The target is the PqqA binding protein from Gammaproteobacteria.

Target sequence: MNDLLTHELGLNTLLVDAQRVPAFNPMFRLQWEKAQDSYVLLYPEGMIKLNPSAGEILARVDGRQSEADITDALQQAFPEAGSLAGDVHEFMEVACEQNWIRFI

Starting minibinder sequence: MSLEEELERYVKYYKKNKQEENMYKKNSPEFVLQYIEFQVEALKVIYEVAKLLKEKKRKEIEKGIKERLKRLEKLLKKLIEANQ

Folding the sequences together gives this model.
Amino acid sequence: MNDLLTHELGLNTLLVDAQRVPAFNPMFRLQWEKAQDSYVLLYPEGMIKLNPSAGEILARVDGRQSEADITDALQQAFPEAGSLAGDVHEFMEVACEQNWIRFI
Amino acid sequence: MSLEEELERYVKYYKKNKQEENMYKKNSPEFVLQYIEFQVEALKVIYEVAKLLKEKKRKEIEKGIKERLKRLEKLLKKLIEANQ
Repeated sequence: MNDLLTHELGLNTLLVDAQRVPAFNPMFRLQWEKAQDSYVLLYPEGMIKLNPSAGEILARVDGRQSEADITDALQQAFPEAGSLAGDVHEFMEVACEQNWIRFI
Repeated sequence: MSLEEELERYVKYYKKNKQEENMYKKNSPEFVLQYIEFQVEALKVIYEVAKLLKEKKRKEIEKGIKERLKRLEKLLKKLIEANQ
């Protein structure tokens, strides 16, 4: 009983959070670097080379797509990855904590 | 974070950046130019916001901006020399 309630509450929180819409904070710009085949995040004091999954998630951040929309797009683009909702959610939490993005 | 604290952060981080110094070697010319453009745009914003500060603080930030611009100019010159 307690484990089922905790699981249901966790699912509801994930579903509610997935409707949030991420957008870049104005101090950050995502840029493709062809020579290194990677995305780079620019900010006033420098730059951050992104790992491929971070880059693919952030490339779909446009202030219009929800977290769920981005997850669906990633699963369509990378069908062998399986379910990505948890990974995308965790990344959004980290990106928000780092002030790269905000939720509208 | 207050406006003054935010501007001081940028001034404190105007120190020499080794990743930036080496960009012309590792990154494409187009990427380096886009990086420089972004940094100049950020400095323009900082300059305009600094006008809200008292003269002494404003001049400290303007000095940091000038030093930052000199480093970006040096990077651009290295990029041009490397691609001639």

All structures were computer models, and every effect on binding was predicted from them, not measured.

## Trial 1: Q34V

Q34V, in the binder's third helix, ranked far higher than the starting design and became the incumbent. The glutamine had packed against target Q31 and hydrogen bonded to it, whereas valine kept only the packing. Binder Q19 gained a hydrogen bond to the backbone of target M47, and binder Y35 settled against that methionine. Binder N27 lost its bond to target E33, and binder Q39 its packing on target P44. A compact nonpolar side chain may have seated the helix better.

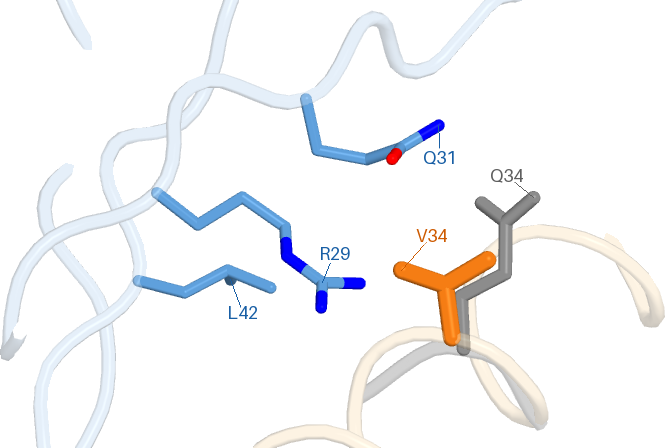
Q34V is shown with the old side chain in gray, the new one in orange, and target R29, Q31 and L42 in blue. The close-ups each come from a single predicted structure, whose polar contacts are dashed; the text counts only contacts that most of the models share.

## Trial 2: F38N

With F38N, a turn further along the same helix, the design ranked far lower than the incumbent. The phenylalanine had lain against target M27, F28, R29, L42 and Y43, and the variant could not be placed reliably on the target. A small polar amide was probably a poor substitute for a ring covering so much nonpolar surface.

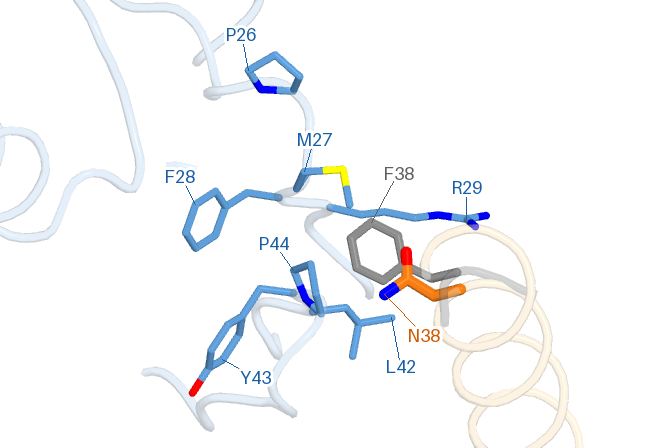
F38N is shown among target M27, F28, R29, L42 and Y43.

## Trial 3: Y13H

Y13H, in the first helix, left the ranking about level and was not kept. Histidine rested against target E45 as tyrosine had, and binder N27 regained its hydrogen bond to target E33. Either ring seemed able to supply the packing here.

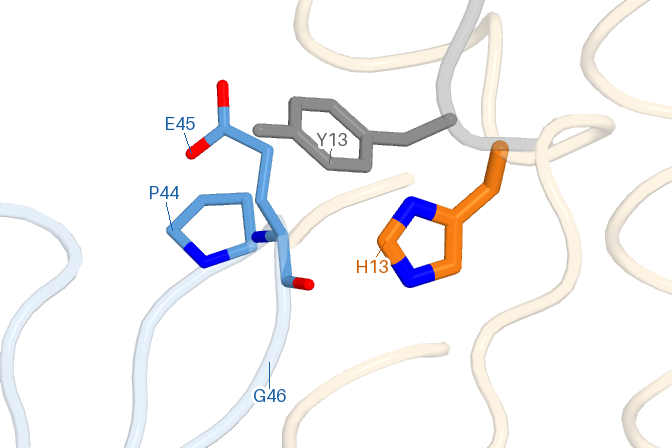
Y13H is shown beside target P44, E45 and G46.

## Trial 4: Y13N/A42I

The pair Y13N/A42I ranked far lower. In the incumbent, Y13 touched target E45, and A42 in the third helix touched target P44. The variant had no dependable bound model. Asparagine may have offered too little surface, or isoleucine may have crowded the proline, but the two effects could not be separated.

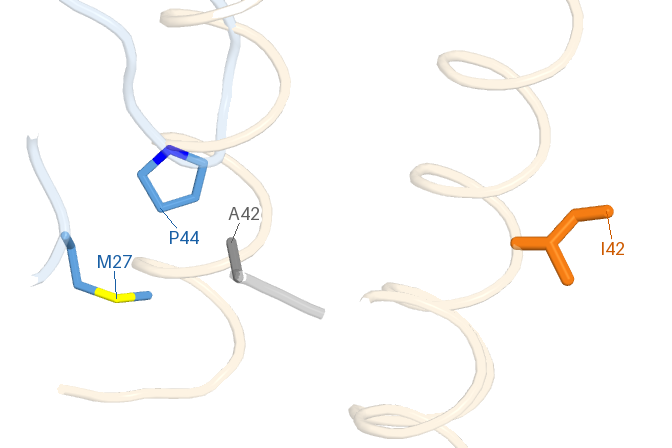
A42I is shown near target M27 and P44, with the variant laid onto the incumbent's pose.

## Trial 5: N17F/F31E

Combining N17F in a loop with F31E in the third helix gave a far lower rank. Binder N17 had only grazed target E45, while binder F31 had packed against target Q31, E33, V40, L42 and M47. No convincing complex emerged. A carboxylate would be expected to suit neither those hydrophobic side chains nor the acidic E33, though N17F may also have contributed.

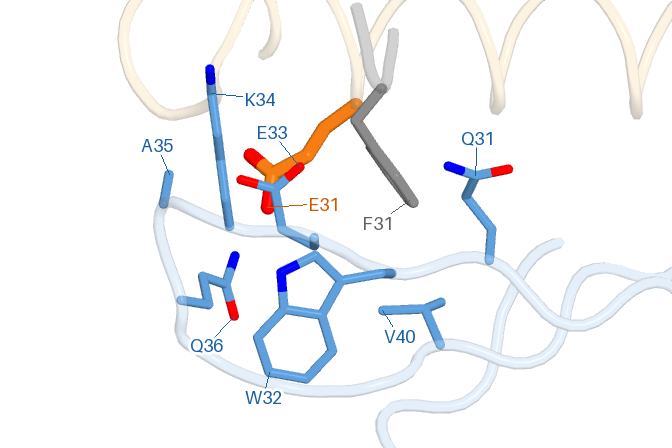
F31E is shown near target Q31, E33 and V40, with the variant superimposed on the incumbent's pose.

## Trial 6: M23Q/E37W

M23Q/E37W ranked far below the incumbent. The binder's loop residue M23 had leaned on target M47, and its third-helix E37 had made marginal contact with target R29. The mutations made a hydrophobic contact more polar and removed a negative charge near an arginine. Either could have mattered, and the variant's placement was too uncertain to tell.

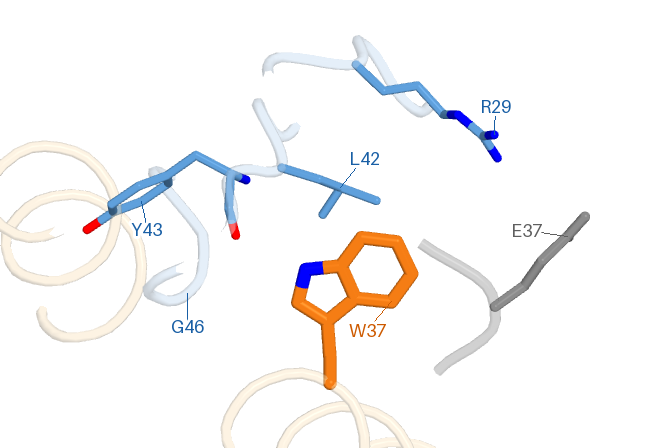
E37W is shown with target R29, L42 and Y43, using the incumbent's pose for the variant.

## Trial 7: F38V

The single mutation F38V sent the design far lower in the ranking. It removed the ring that had spanned target M27, F28, R29, L42 and Y43, and left no trustworthy bound arrangement. Since valine is also nonpolar, the position appeared to need size and shape as well as hydrophobicity.

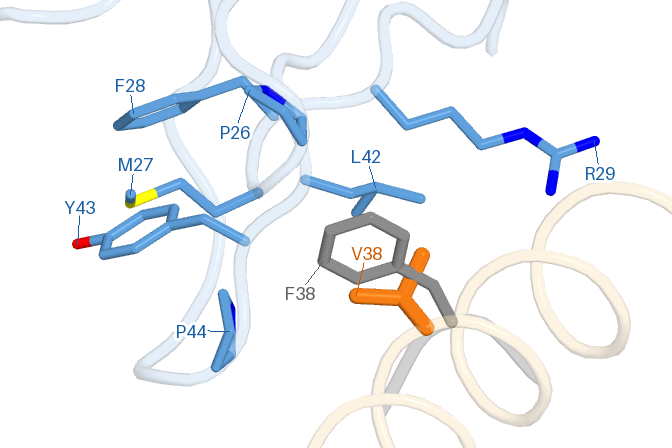
F38V is shown with target M27, F28, R29, L42 and Y43.

## Trial 8: S28N

S28N, in the loop before the third helix, ranked far lower. The serine had hydrogen bonded to target E33 through both its backbone and its side chain, and the variant could not be docked with any certainty. In this incumbent, the loop may have depended on the short hydroxyl's bond to the glutamate.

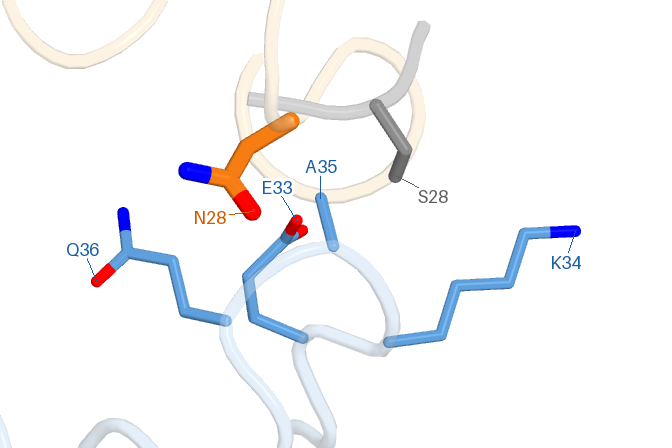
S28N is shown near target E33, K34, A35 and Q36, with the variant overlaid on the incumbent's pose.

## Trial 9: V49K

V49K ranked higher and joined Q34V in the incumbent. Neither valine nor lysine at this third-helix position made a lasting contact with the target. Elsewhere, the backbone of binder K26 gained a hydrogen bond to target Q36 and binder N27 gained one to target E33, while binder Q19 lost its bond to the backbone of target M47. The contacts offered no direct explanation, although lysine's greater preference for helices might have helped.

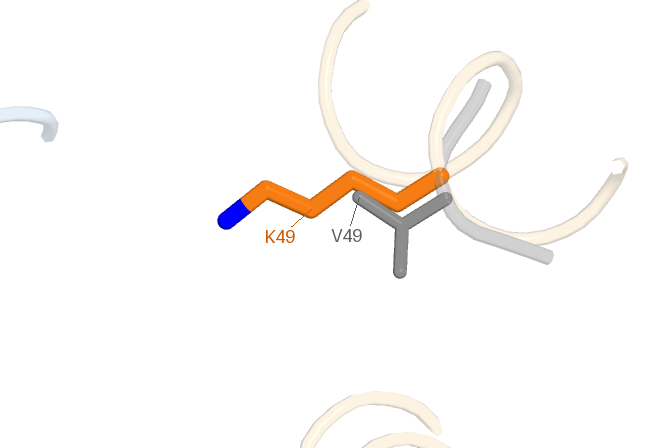
V49K is shown with no target residue close enough to be drawn.

## Trial 10: F31M

A far lower rank followed F31M. Methionine still touched target Q31, E33, L42 and M47, but it did not reach V40. Binder Y10 also came away from target E45, binder Q19 from target M47, and binder K26 from target Q36. A flexible chain apparently could not fill the site or steady its surroundings as the broad, rigid ring had.

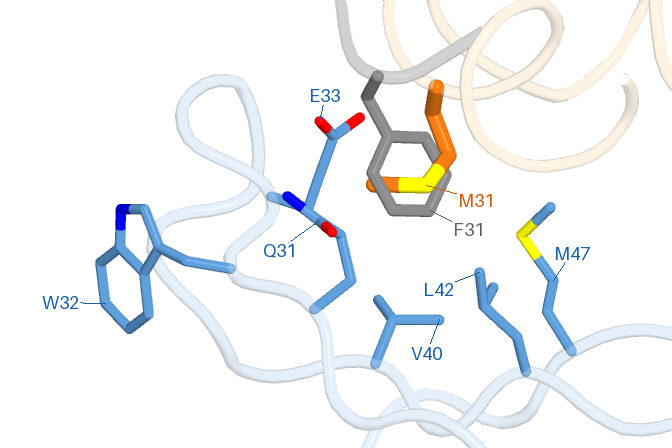
F31M is shown against target Q31, E33, V40, L42 and M47.

## Trial 11: F31E/A42L

F31E/A42L ranked far lower than the incumbent. The binder gave up the ring lying across target V40, L42 and M47 for a charge, and the small alanine against target P44 for a bulkier leucine. No reliable complex was modelled. Burying an acid was a plausible cost, but leucine's own effect remained unknown.

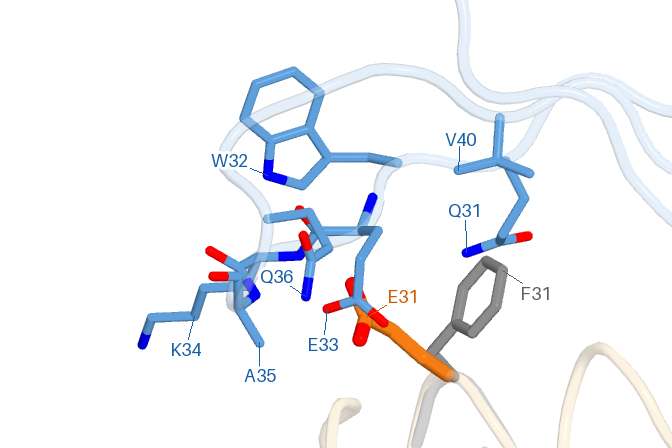
F31E is shown beside target Q31, E33 and V40, with the variant placed in the incumbent's pose.

## Trial 12: Y10M/Y35L

The variant carrying Y10M/Y35L ranked far lower. From the binder's first helix, Y10 had contacted target M27, P44 and E45, and from the third, Y35 had covered target G46 and M47. Without them, the binder's position was uncertain. The tyrosines may have held this stretch of the target between their flat rings, though the loss could not be assigned to either one.

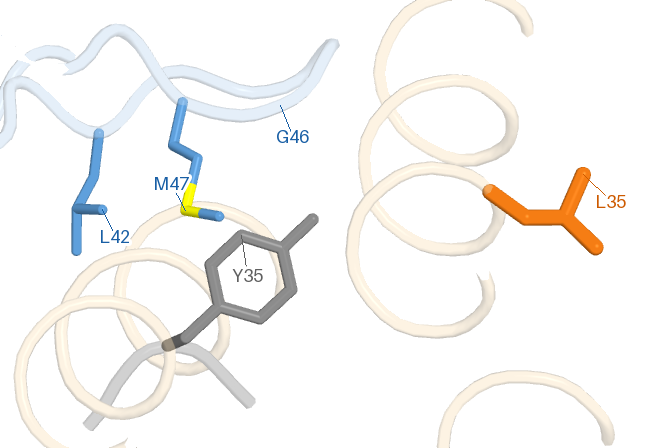
Y35L is shown near target L42, G46 and M47, with the variant laid onto the incumbent's pose.

## Trial 13: E37W

On its own, E37W ranked far lower. In this incumbent, E37 formed a salt bridge with target R29, and the tryptophan variant yielded no credible bound structure. Lost charge pairing, added bulk or both could have been responsible. The result suggested that E37W could also have accounted for the drop seen with M23Q/E37W.

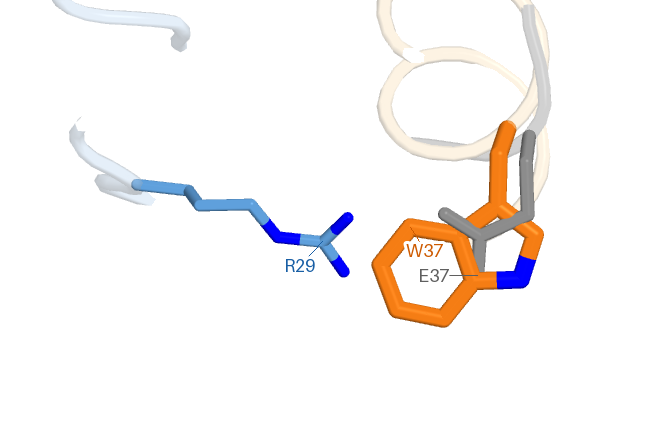
E37W is shown beside target R29, with the variant superimposed on the incumbent's pose.

## Trial 14: F31D

F31D dropped the design far below the incumbent. The phenylalanine had packed on target Q31, E33, V40, L42 and M47, and no well-defined interface remained with aspartate. A short acid would probably leave the hydrophobic patch uncovered while repelling target E33, a reading consistent with both variants containing F31E.

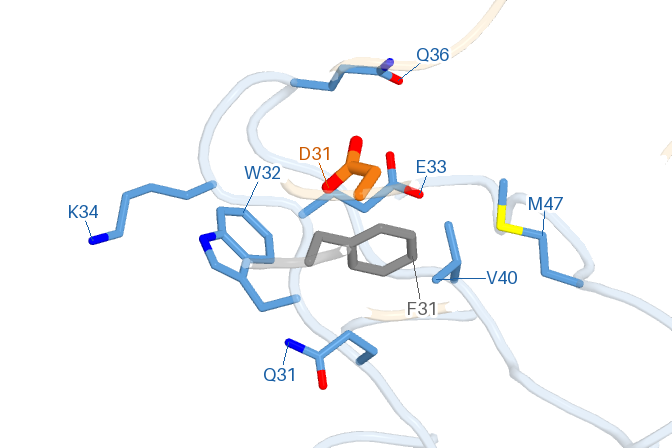
F31D is shown with target Q31, E33, V40 and M47.

## Trial 15: F38I

With F38I, the design ranked far lower. Isoleucine kept the contacts with target R29, L42 and Y43 but lost target M27, as did binder V45, and binder K26 lost its bond to target Q36. Binder Y13 and Y14 gained hydrogen bonds to the backbones of target E45 and P44, respectively, with Y14 also packing on the proline. Those additions apparently did not make up for the missing ring.

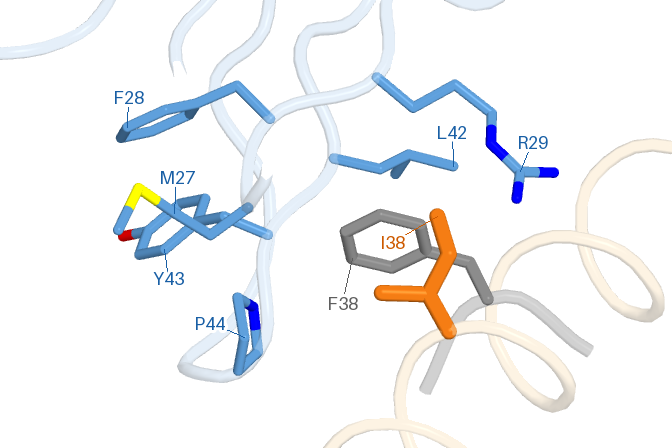
F38I is shown among target M27, R29, L42 and Y43.

## Trial 16: F38Y

F38Y ranked lower, though by less than the other mutations at this position. Tyrosine retained the packing on target R29, L42 and Y43 and added P44, but it hydrogen bonded to the backbone of target M27 instead of packing on that residue. Keeping the ring probably limited the damage, while the new bond may not have repaid the cost of stripping water from the hydroxyl.

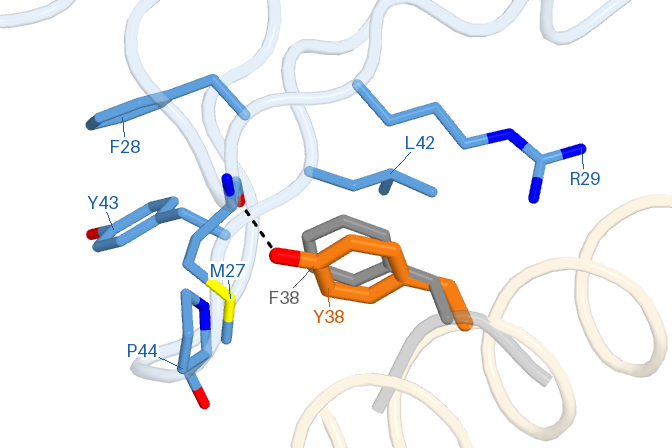
F38Y is shown with target M27, R29, L42, Y43 and P44.

## Trial 17: V34S

V34S ranked lower, so valine stayed. Serine touched target Q31 and restored a hydrogen bond to it, while binder S28 gained packing and binder E30 a salt bridge with target K34. However, binder Y35 left target G46, and binder K26 lost its bond to target Q36. Both serine and glutamine bonded to target Q31 yet trailed valine, which suggested that nonpolar packing mattered more here.

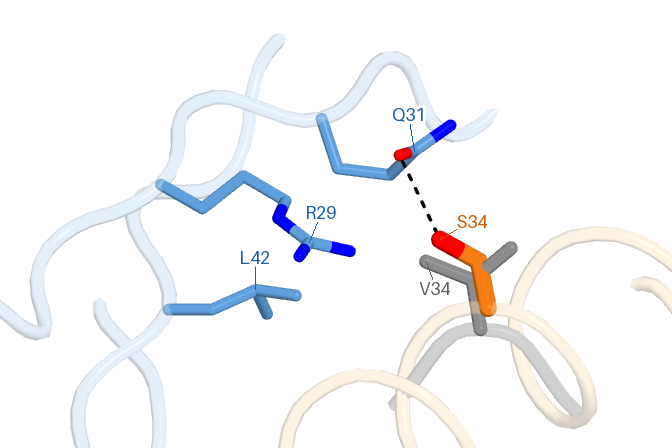
V34S is shown near target R29, Q31 and L42.

## Trial 18: Y14W/S28N

Y14W/S28N ranked higher, and both mutations entered the incumbent. In the first helix, tryptophan kept the tyrosine's packing on target E45 and added a hydrogen bond to the backbone of target P44. Binder N28 kept its backbone bond to target E33, lost the serine's side-chain bond and came to rest against target K34. Binder Q39 also gained a bond to the backbone of target G46.

S28N alone had ranked far lower before V49K was present, so its effect seemed to depend on context. The tryptophan may have offset its cost, but Y14W was not tested alone and the gain belonged to the pair.

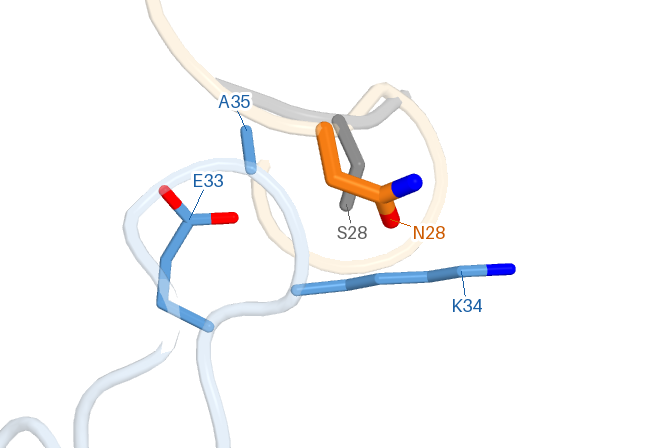
S28N is shown beside target E33, K34 and A35.

## Trial 19: F38N

Repeated on the new incumbent, F38N ranked far lower. Where phenylalanine had met target M27, R29, L42 and Y43, asparagine reached only L42. Binder Q39 lost its bond to target G46, and binder A42 separated from target P44. The mutations adopted since the first test of F38N had apparently not relieved the need for this ring.

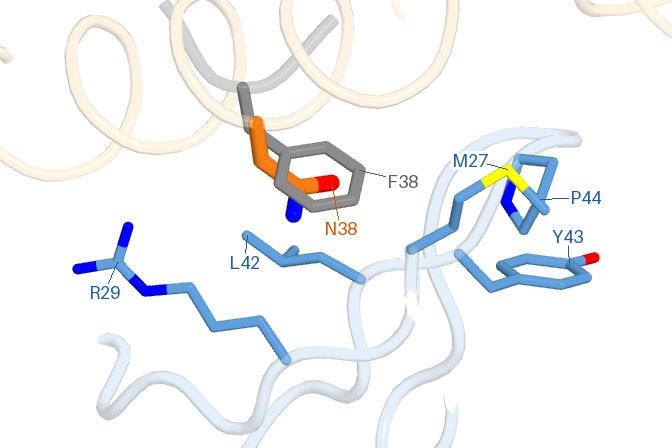
F38N is shown with target M27, R29, L42, Y43 and P44.

## The final design and what the predictions favored

The best design carried Y14W/S28N/Q34V/V49K. It ranked far higher than the start, and its interface was predicted with confidence.

Final sequence: MSLEEELERYVKYWKKNKQEENMYKKNNPEFVLVYIEFQVEALKVIYEKAKLLKEKKRKEIEKGIKERLKRLEKLLKKLIEANQ

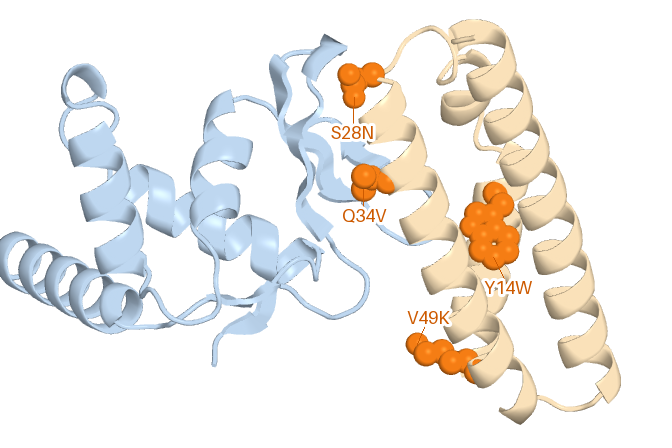
The whole final complex is shown with the target in pale blue, the binder in pale orange and the side chains that differ from the start as orange spheres.

The predictions favored a binder with phenylalanines at positions 31 and 38 of its third helix. F31 covered the target strands around V40, L42 and M47, and F38 lay against target M27, R29, L42 and Y43. Every replacement tried at either position ranked lower, even hydrophobic ones, and tyrosine at 38 cost the least. Between them, position 34 did best with a compact nonpolar valine against target Q31.

Around this core, the favored design surrounded the target's P44 to M47 stretch with the aromatic residues Y10, Y13, W14 and Y35, and histidine served about as well at 13. Binder W14, N17 and Q39 hydrogen bonded to the backbone of the target's Y43 to G46 loop, while binder N27 and N28 held target E33. Asparagine at 28 was favored only in the design that also carried W14 and K49, and K49 helped without a steady target contact.

The predictions argued against acids at binder position 31, smaller side chains at 38, polar ones at 34 and tryptophan at 37. Larger residues at 42 and the loss of the rings at 10 and 35 were suspect, but were tested only in paired mutations. In the core, close nonpolar packing generally counted for more in predicted binding than an extra hydrogen bond.